# Antibody Fv design against an L7Ae/L30e/S12e/Gadd45 domain protein

Target sequence: MQNSDKIRSYLGFAARANKIVFGTERILMKKSVPVIVLGADAMQNTAKRIKNYAERSNSPVVTLENGTIEEIFKKQNCKVVAVTDVSLANAIIENAK

Starting Fv sequence: VH: QVQLQESGPGLVAPSQSLSITCTVSGFSLTSYPVNWVRQPPGKGLEWLGMINSKGSKYYNSALKSRLSISKDNSKSQVFLKMNSLHTDDTARYYCARQEHFGMDYWGQGTTLTVSS VL: DIVLTQSPASLSASVGETVTITCRASGNIYDGLAWYQQKQGKSPQLLVYSADDLADGVPSRFSGSGSGTQYSLKINSLQPEDFGSYYCQHIGLTSDTFGGGTKLEIK

Structure prediction before any mutation:
């Protein structure tokens, strides 16, 4: 069971510190990322594209058990982010177990 | 060694402007946000604002109209400016590095006294 | 903006006692809360981040807890060096807020 409160706060800190990438297309342009976070409402097409990228780039994926990227950031039509800070990414992964 | 050092004018008259410089070493301003925090004598801590690694700025909403934060990455300096000073602005002013969910390194602070 | 209300504002205790300081938020802060210790004449020092994670070098007699809008700092078996002021802080998406502080004095 995820610690959804800590994950939400870590995502907010990442955005405020400019350590976040919004949206599938920008993520896919990177060689790899420390963690990808899918919202609980990510559609199958988005999830499939992200999982294929994550496998090839060896990038960890966390799918939120609850909460959406749009709710957390008030950003329409955004179902996925990547956190580019290794320490924040590791904290998110640890709280998703 | 991470260090932050504040320097400012010490004494300023009411209605004038404050300018304080935070000089940092041991880390890059392109990697870490820096916060400004003040503490009036005998009172608690008050967050003033933050500048992040890309230069985006966040301010205490009650003070926003009087505050300006900027930085010079090449000089490792962060600047706090505050206009229209009042005697209630008398405080010790700190800069502090943001590390995720806390301010892990603080300067020693510099005292500002606003007095006629 | 989030408002943090700390209680008590001051507290007297003896060495060896256990004390609890509370921090109430005006809305959900999602464990985005830190605790600081400030000894007289010194800069604040980070004790706890993310509600319940101890910063490096902080003795295990300190512990943070809470969720939602209610958070606490507990100090077991007070030592002489623990006397000073304590502040909670919320680190939000666009702003930060400190609680009003708790002064812990030796009885």
């Amino acid at each position: 069971m995820q610690n959804s409160d800590k994950i939400r706060s870590y995502l907010g800190f990442a955005a405020r510190a400019n350590k976040i990438v919004f949206g599938t297309e920008r993520i896919l342009m990177k060689k790899s990322v420390p963690v990808i976070v899918l919202g609980a409402d990510a559609m199958q097409n988005t999830a499939k594209r992200i999982k294929n990228y994550a496998e090839r780039s060896n990038s960890p994926v966390v799918t939120l058990e609850n909460g959406t990227i749009e709710e957390i950031f008030k950003k329409q039509n955004c179902k996925v982010v990547a956190v580019t800070d290794v320490s924040l990414a590791n904290a998110i992964i640890e709280n998703a177990k | 060694q991470v260090q932050l050092q504040e320097s400012g004018p010490g004494l300023v008259a009411p209605s004038q402007s404050l300018s304080i410089t935070c000089t940092v070493s041991g880390f890059s301003l392109t990697s870490y946000p820096v916060n400004w925090v003040r503490q009036p004598p005998g009172k608690g801590l008050e967050w003033l604002g933050m500048i992040n690694s890309k230069g985006s700025k966040y301010y205490n909403s009650a003070l926003k109209s009087r505050l300006s934060i900027s930085k010079d990455n090449s000089k490792s300096q962060v600047f706090l400016k505050m206009n229209s000073l009042h005697t209630d602005d008398t405080a010790r002013y700190y800069c502090a590095r943001q590390e995720h969910f806390g301010m892990d390194y603080w300067g020693q602070g510099t005292t500002l006294t606003v007095s006629s | 903006d989030i408002v943090l209300t700390q209680s008590p504002a001051s507290l007297s205790a003896s060495v060896g006692e256990t004390v609890t300081i509370t921090c109430r938020a005006s809305g959900n802060i999602y464990d985005g809360l830190a605790w600081y210790q400030q000894k007289q004449g010194k800069s604040p020092q980070l004790l706890v981040y993310s509600a319940d994670d101890l910063a490096d070098g902080v003795p295990s007699r300190f512990s943070g807890s809470g969720s939602g809008t209610q958070y606490s700092l507990k100090i077991n078996s007070l030592q002489p060096e623990d006397f000073g002021s304590y502040y909670c802080q919320h680190i939000g998406l666009t702003s930060d807020t400190f609680g009003g502080g708790t002064k812990l004095e030796i009885k």

The target is a ribosomal protein L7Ae/L30e/S12e/Gadd45 domain-containing protein from Eubacteriales. The site is a mostly helical stretch from Asn3 to Lys19, together with Asp85, Ser87, Leu88 and Ala91. All structures and binding changes are computed, and none is confirmed by measurement.

Numbering runs sequentially along each chain and follows no antibody scheme. Each candidate is compared with the parent sequence, the best design up to that point.

## Heavy Pro33Glu

Heavy Pro33, in CDR-H1, rests against target Ala17. Replacing it with glutamate raises predicted affinity substantially, and this candidate becomes the parent sequence.

Glu33 forms a salt bridge with target Arg16. Heavy Asn35 and Ser56 gain hydrogen bonds to target Arg16 and Asn18, respectively, while heavy Tyr58 leaves Arg16. Pairing the arginine's charge probably drives the gain.

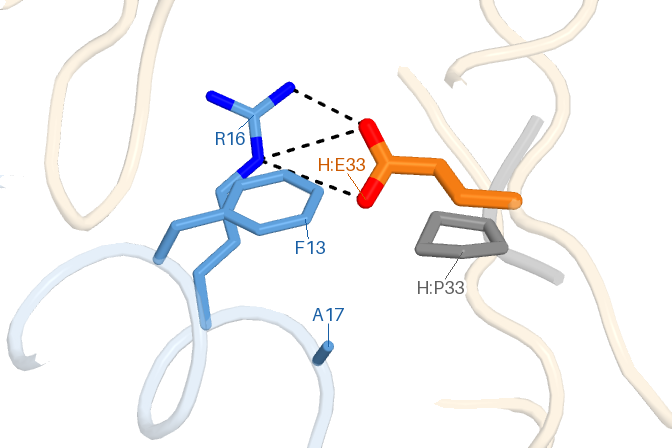
Heavy Pro33Glu near target Phe13, Arg16 and Ala17, with the old side chain gray, the new one orange and target residues blue. In every panel, a dashed line is a polar contact in that particular model; some don't hold up in repeat predictions, and the text doesn't count them.

## Heavy Ser56Asn

Heavy Ser56, in CDR-H2, hydrogen-bonds to target Asn18. Asparagine here is predicted to disfavor binding. It only grazes Asn18, suggesting that the longer amide cannot reproduce the short hydroxyl's bonding geometry.

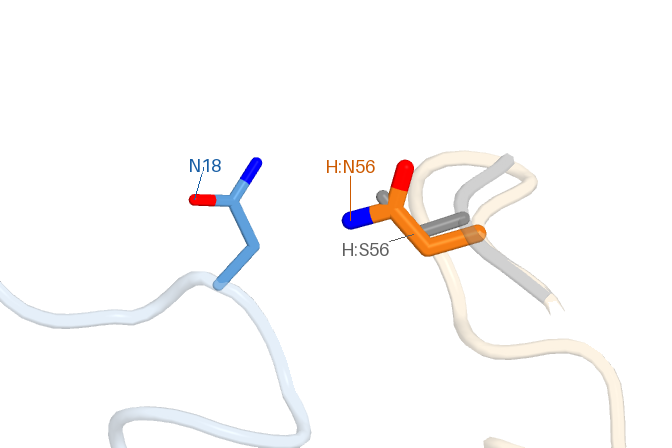
Heavy Ser56Asn with target Asn18.

## Heavy Asn52Thr

Heavy Asn52, in CDR-H2, hydrogen-bonds to the backbone of target Arg16 and packs against Ala17. The threonine candidate falls far short of the parent sequence in predicted binding.

Thr52 still touches Ala17, but the backbone bond disappears, as does heavy Asn35's bond to Arg16. The amide's reach and orientation appear to matter more than polarity alone.

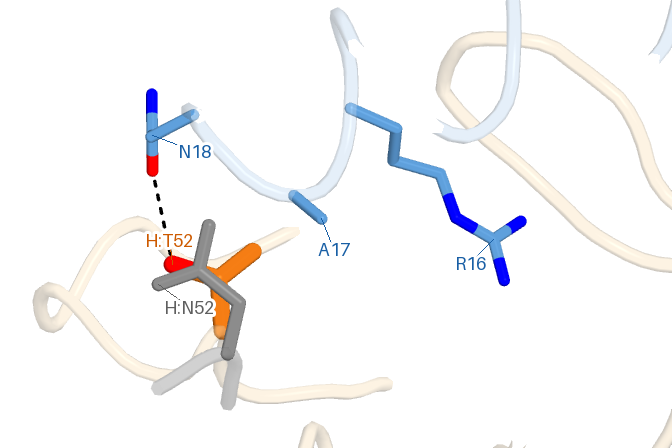
Heavy Asn52Thr with target Arg16, Ala17 and Asn18.

## Light Gly32Phe

Light Gly32, in CDR-L1, makes a backbone hydrogen bond with target Ser9. With phenylalanine, the modelled grip is much looser. No reliable bound structure emerges, so the cause is uncertain, but a ring may not fit where the loop lies so close to the helix.

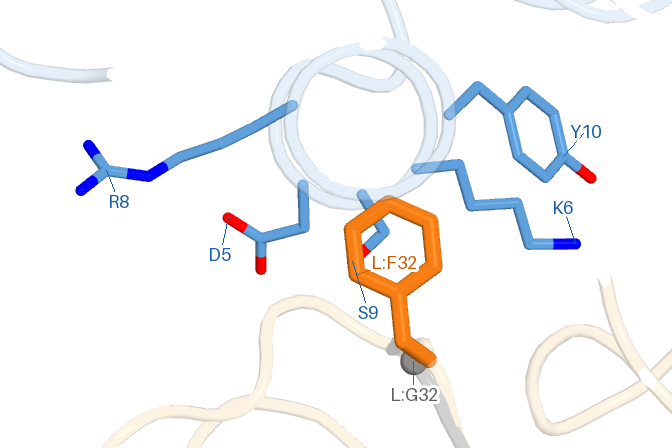
Light Gly32Phe laid onto the parent pose, with target Asp5, Lys6, Arg8, Ser9 and Tyr10.

## Light Gly92Lys

The backbone of light Gly92, in CDR-L3, hydrogen-bonds to target Arg16. With lysine here, the predicted hold is weaker.

The bond survives, light Ile91 and Leu93 now touch Arg16, and Leu93 leaves target Gly12. These contacts do not clearly explain the loss, although a positive charge near Arg16 may contribute.

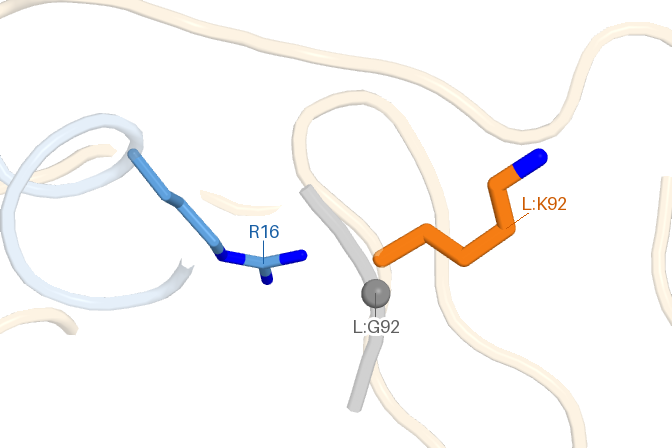
Light Gly92Lys with target Arg16.

## Light Tyr30Lys

Light Tyr30, in CDR-L1, lies against target Asp5 and Arg8, and its backbone bonds to Ser9. The lysine candidate is predicted to bind much more weakly than the parent sequence.

Its placement on the target is unresolved. Plausibly, a flexible cation replaces the ring's flat packing surface poorly, especially beside Arg8.

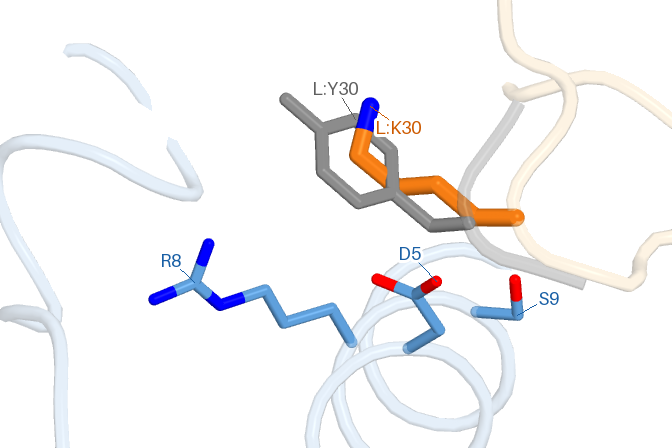
Light Tyr30Lys with target Asp5, Arg8 and Ser9.

## Light Asp96Ser

Light Asp96, in CDR-L3, forms a salt bridge with target Arg16. Changing it to serine sharply lowers predicted affinity and leaves no dependable model of the complex. Arg16 seems to need this carboxylate even with heavy Glu33 present.

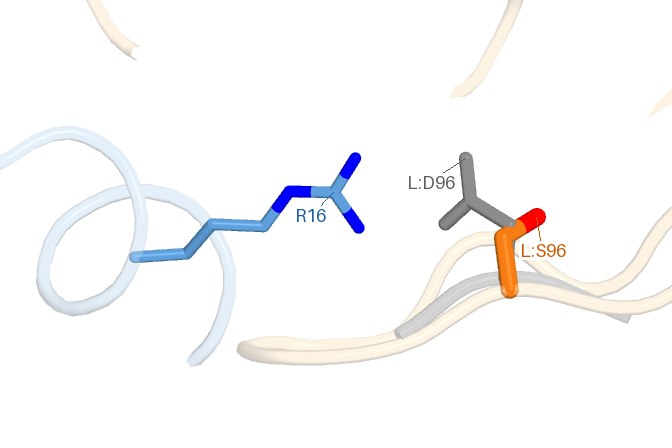
Light Asp96Ser laid onto the parent pose, with target Arg16.

## Heavy Glu33Asn

Heavy Glu33 supplies the other salt bridge to target Arg16. Asparagine at this position strongly disfavors binding in the calculation.

Asn33 packs against Ala17, as proline did, and the hydrogen bonds from heavy Asn35 and Ser56 vanish. The earlier gain therefore seems to depend on glutamate's charge and reach, beyond the removal of proline.

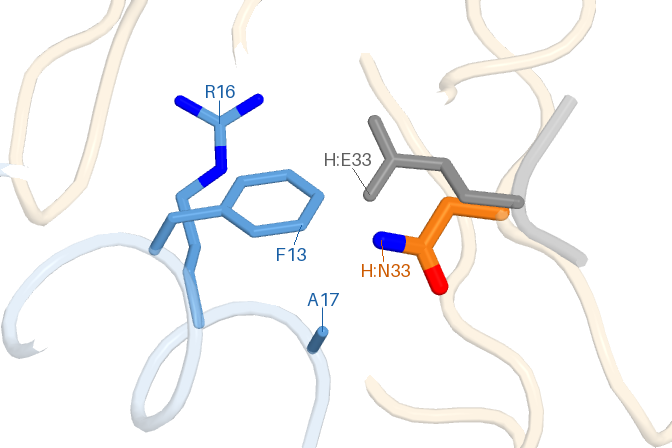
Heavy Glu33Asn with target Phe13, Arg16 and Ala17.

## Light Ile29Val

Light Ile29, in CDR-L1, bonds to target Ser9 through its backbone. The valine candidate is predicted to perform about like the parent sequence and is not carried forward. The bond persists, and a main-chain contact is presumably indifferent to one less side-chain carbon.

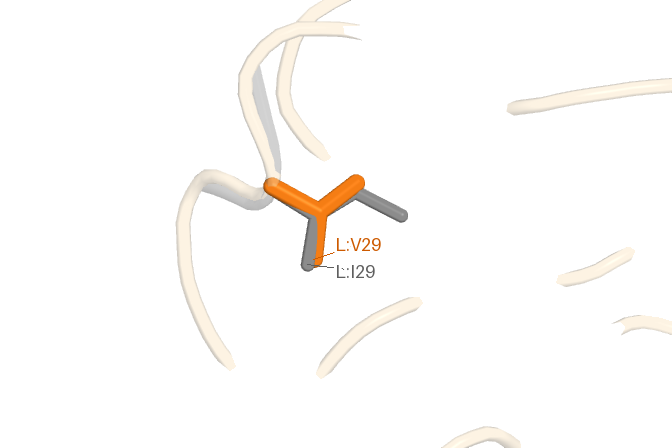
Light Ile29Val, with no target residue close enough to be drawn.

## Light Asp31Met

Light Asp31, in CDR-L1, touches target Asp5 and Lys6, bringing its negative charge close to that of Asp5. With methionine, the computed grip is tighter, and this candidate becomes the parent sequence.

Met31 packs against the same two residues. The likely benefit is relief of repulsion, while light Asp52 and Asp53 still pair with Lys6.

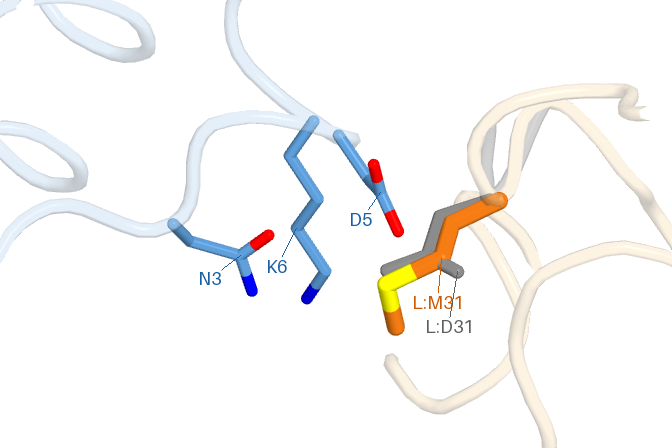
Light Asp31Met with target Asn3, Asp5 and Lys6.

## Light Tyr30Phe

Phenylalanine removes the hydroxyl from light Tyr30, which covers target Asp5 and Arg8. The predicted hold is essentially unchanged, and the parent sequence retains tyrosine. Phe30 keeps both packing contacts and the backbone bond to Ser9, suggesting that the ring does the work.

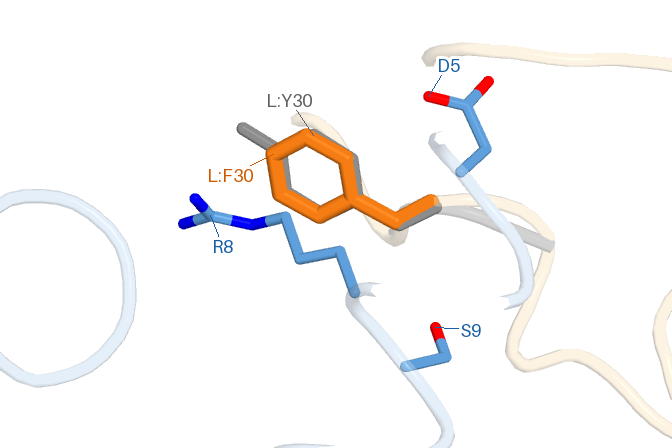
Light Tyr30Phe with target Asp5, Arg8 and Ser9.

## Heavy Asn52Phe

This change puts a ring in place of heavy Asn52, which bonds to the target Arg16 backbone and touches Ala17. The candidate is predicted to bind more weakly than the parent sequence.

Phe52 packs against target Phe13, Arg16 and Ala17 but makes no hydrogen bond. Heavy Glu33 touches Phe13 and switches its salt bridge from Arg16 to target Lys19, which heavy Ser53 also engages. Heavy Asn35 and Met50 lose Arg16. The new contacts may explain why the penalty is smaller than with threonine, but they apparently cannot replace the Arg16 network.

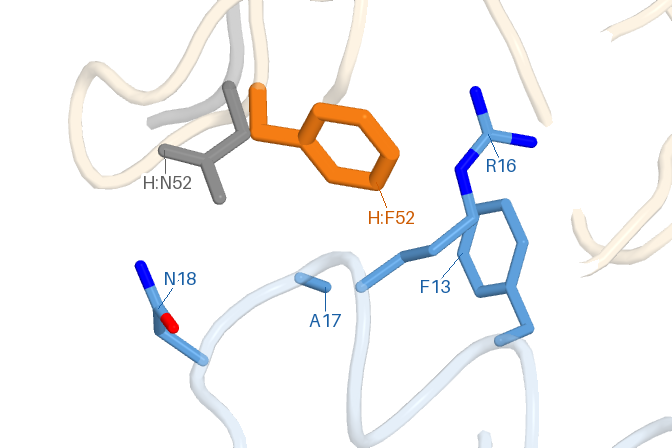
Heavy Asn52Phe with target Phe13, Arg16, Ala17 and Asn18.

## Light Ser50Lys

Light Ser50, in CDR-L2, touches target Lys6 and Tyr10 and hydrogen-bonds to the latter. Lysine here lowers predicted affinity considerably.

Lys50 keeps the Tyr10 contacts but loses Lys6. Heavy His100 shifts its packing from target Asp85 to Phe13, heavy Phe101 leaves Ala91, and light Ile29 loses its bond to Ser9. A long cation near Lys6 probably displaces the Fv.

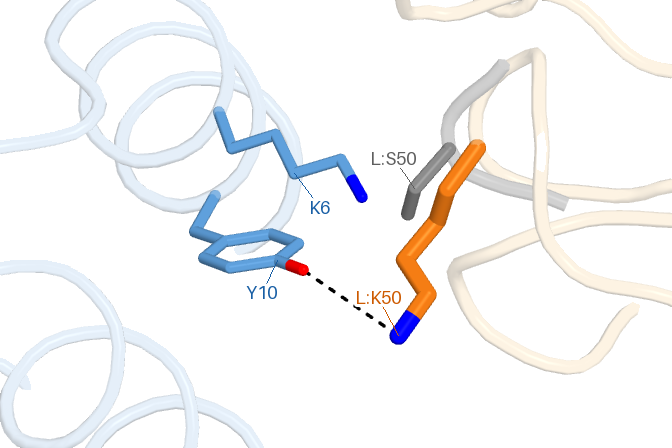
Light Ser50Lys with target Lys6 and Tyr10.

## Light Tyr30Gly

Glycine removes the side chain that light Tyr30 lays against target Asp5 and Arg8. The change is predicted to disfavor binding strongly, and no trustworthy complex results. The backbone alone appears insufficient at this position.

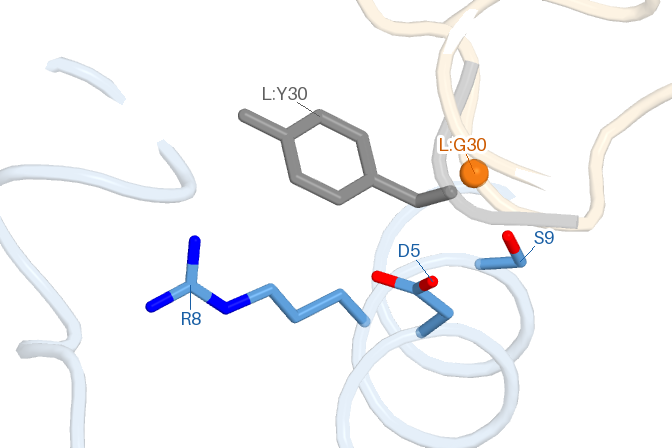
Light Tyr30Gly with target Asp5, Arg8 and Ser9.

## Light Tyr30Arg

Arginine replaces the ring of light Tyr30 beside target Asp5 and Arg8. This candidate underperforms the parent sequence in predicted binding.

Arg30 keeps the packing and backbone bond and adds a salt bridge to Asp5. However, its charge sits near Arg8, and light Ile29 loses Ser9. Its flat guanidinium may mimic a ring better than lysine does, while repulsion offsets the new bridge.

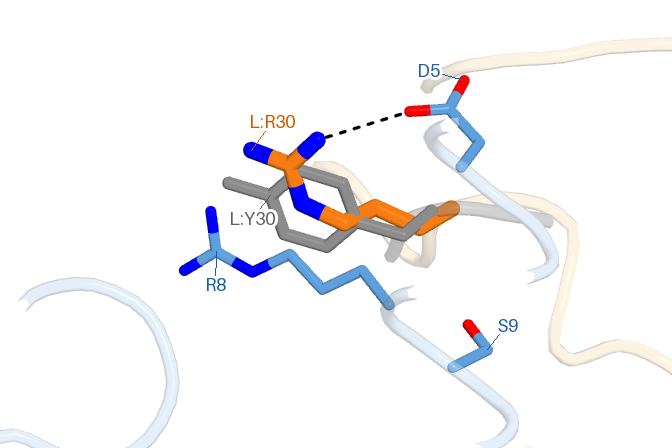
Light Tyr30Arg with target Asp5, Arg8 and Ser9.

## Final design and target preferences

The best design carries heavy Pro33Glu and light Asp31Met. It has a confidently modelled interface and is predicted to bind far better than the starting Fv.

Final sequence: VH: QVQLQESGPGLVAPSQSLSITCTVSGFSLTSYEVNWVRQPPGKGLEWLGMINSKGSKYYNSALKSRLSISKDNSKSQVFLKMNSLHTDDTARYYCARQEHFGMDYWGQGTTLTVSS VL: DIVLTQSPASLSASVGETVTITCRASGNIYMGLAWYQQKQGKSPQLLVYSADDLADGVPSRFSGSGSGTQYSLKINSLQPEDFGSYYCQHIGLTSDTFGGGTKLEIK

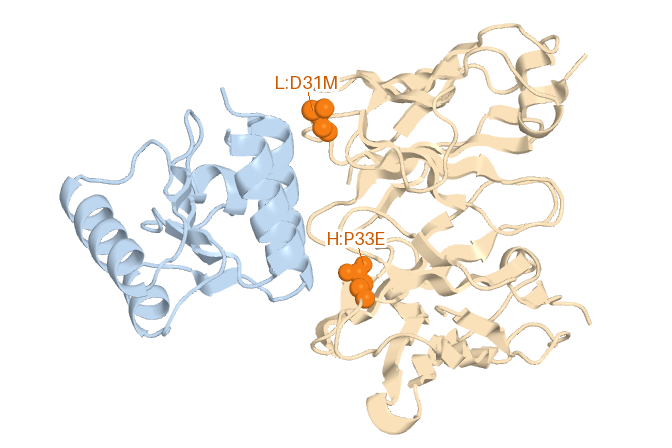
The final complex, with the target pale blue, the binder pale orange and side chains that differ from the start as orange spheres.

The predictions favor surrounding target Arg16 with two carboxylates, heavy Glu33 and light Asp96, and bonding to its backbone with heavy Asn52. Target Asn18 suits the short hydroxyl of heavy Ser56. Heavy Phe101, never varied, covers the hydrophobic patch of target Tyr10, Phe13, Leu88 and Ala91.

Near target Asp5, Lys6 and Arg8, the predictions favor an aromatic ring at light 30 and uncharged methionine at light 31, while light 29 accepts isoleucine or valine. They also favor keeping light 32, 50 and 92 small. Features to avoid are an acid crowding Asp5, new positive charges near Lys6, Arg8 or Arg16, and added packing that costs Arg16 its polar partners.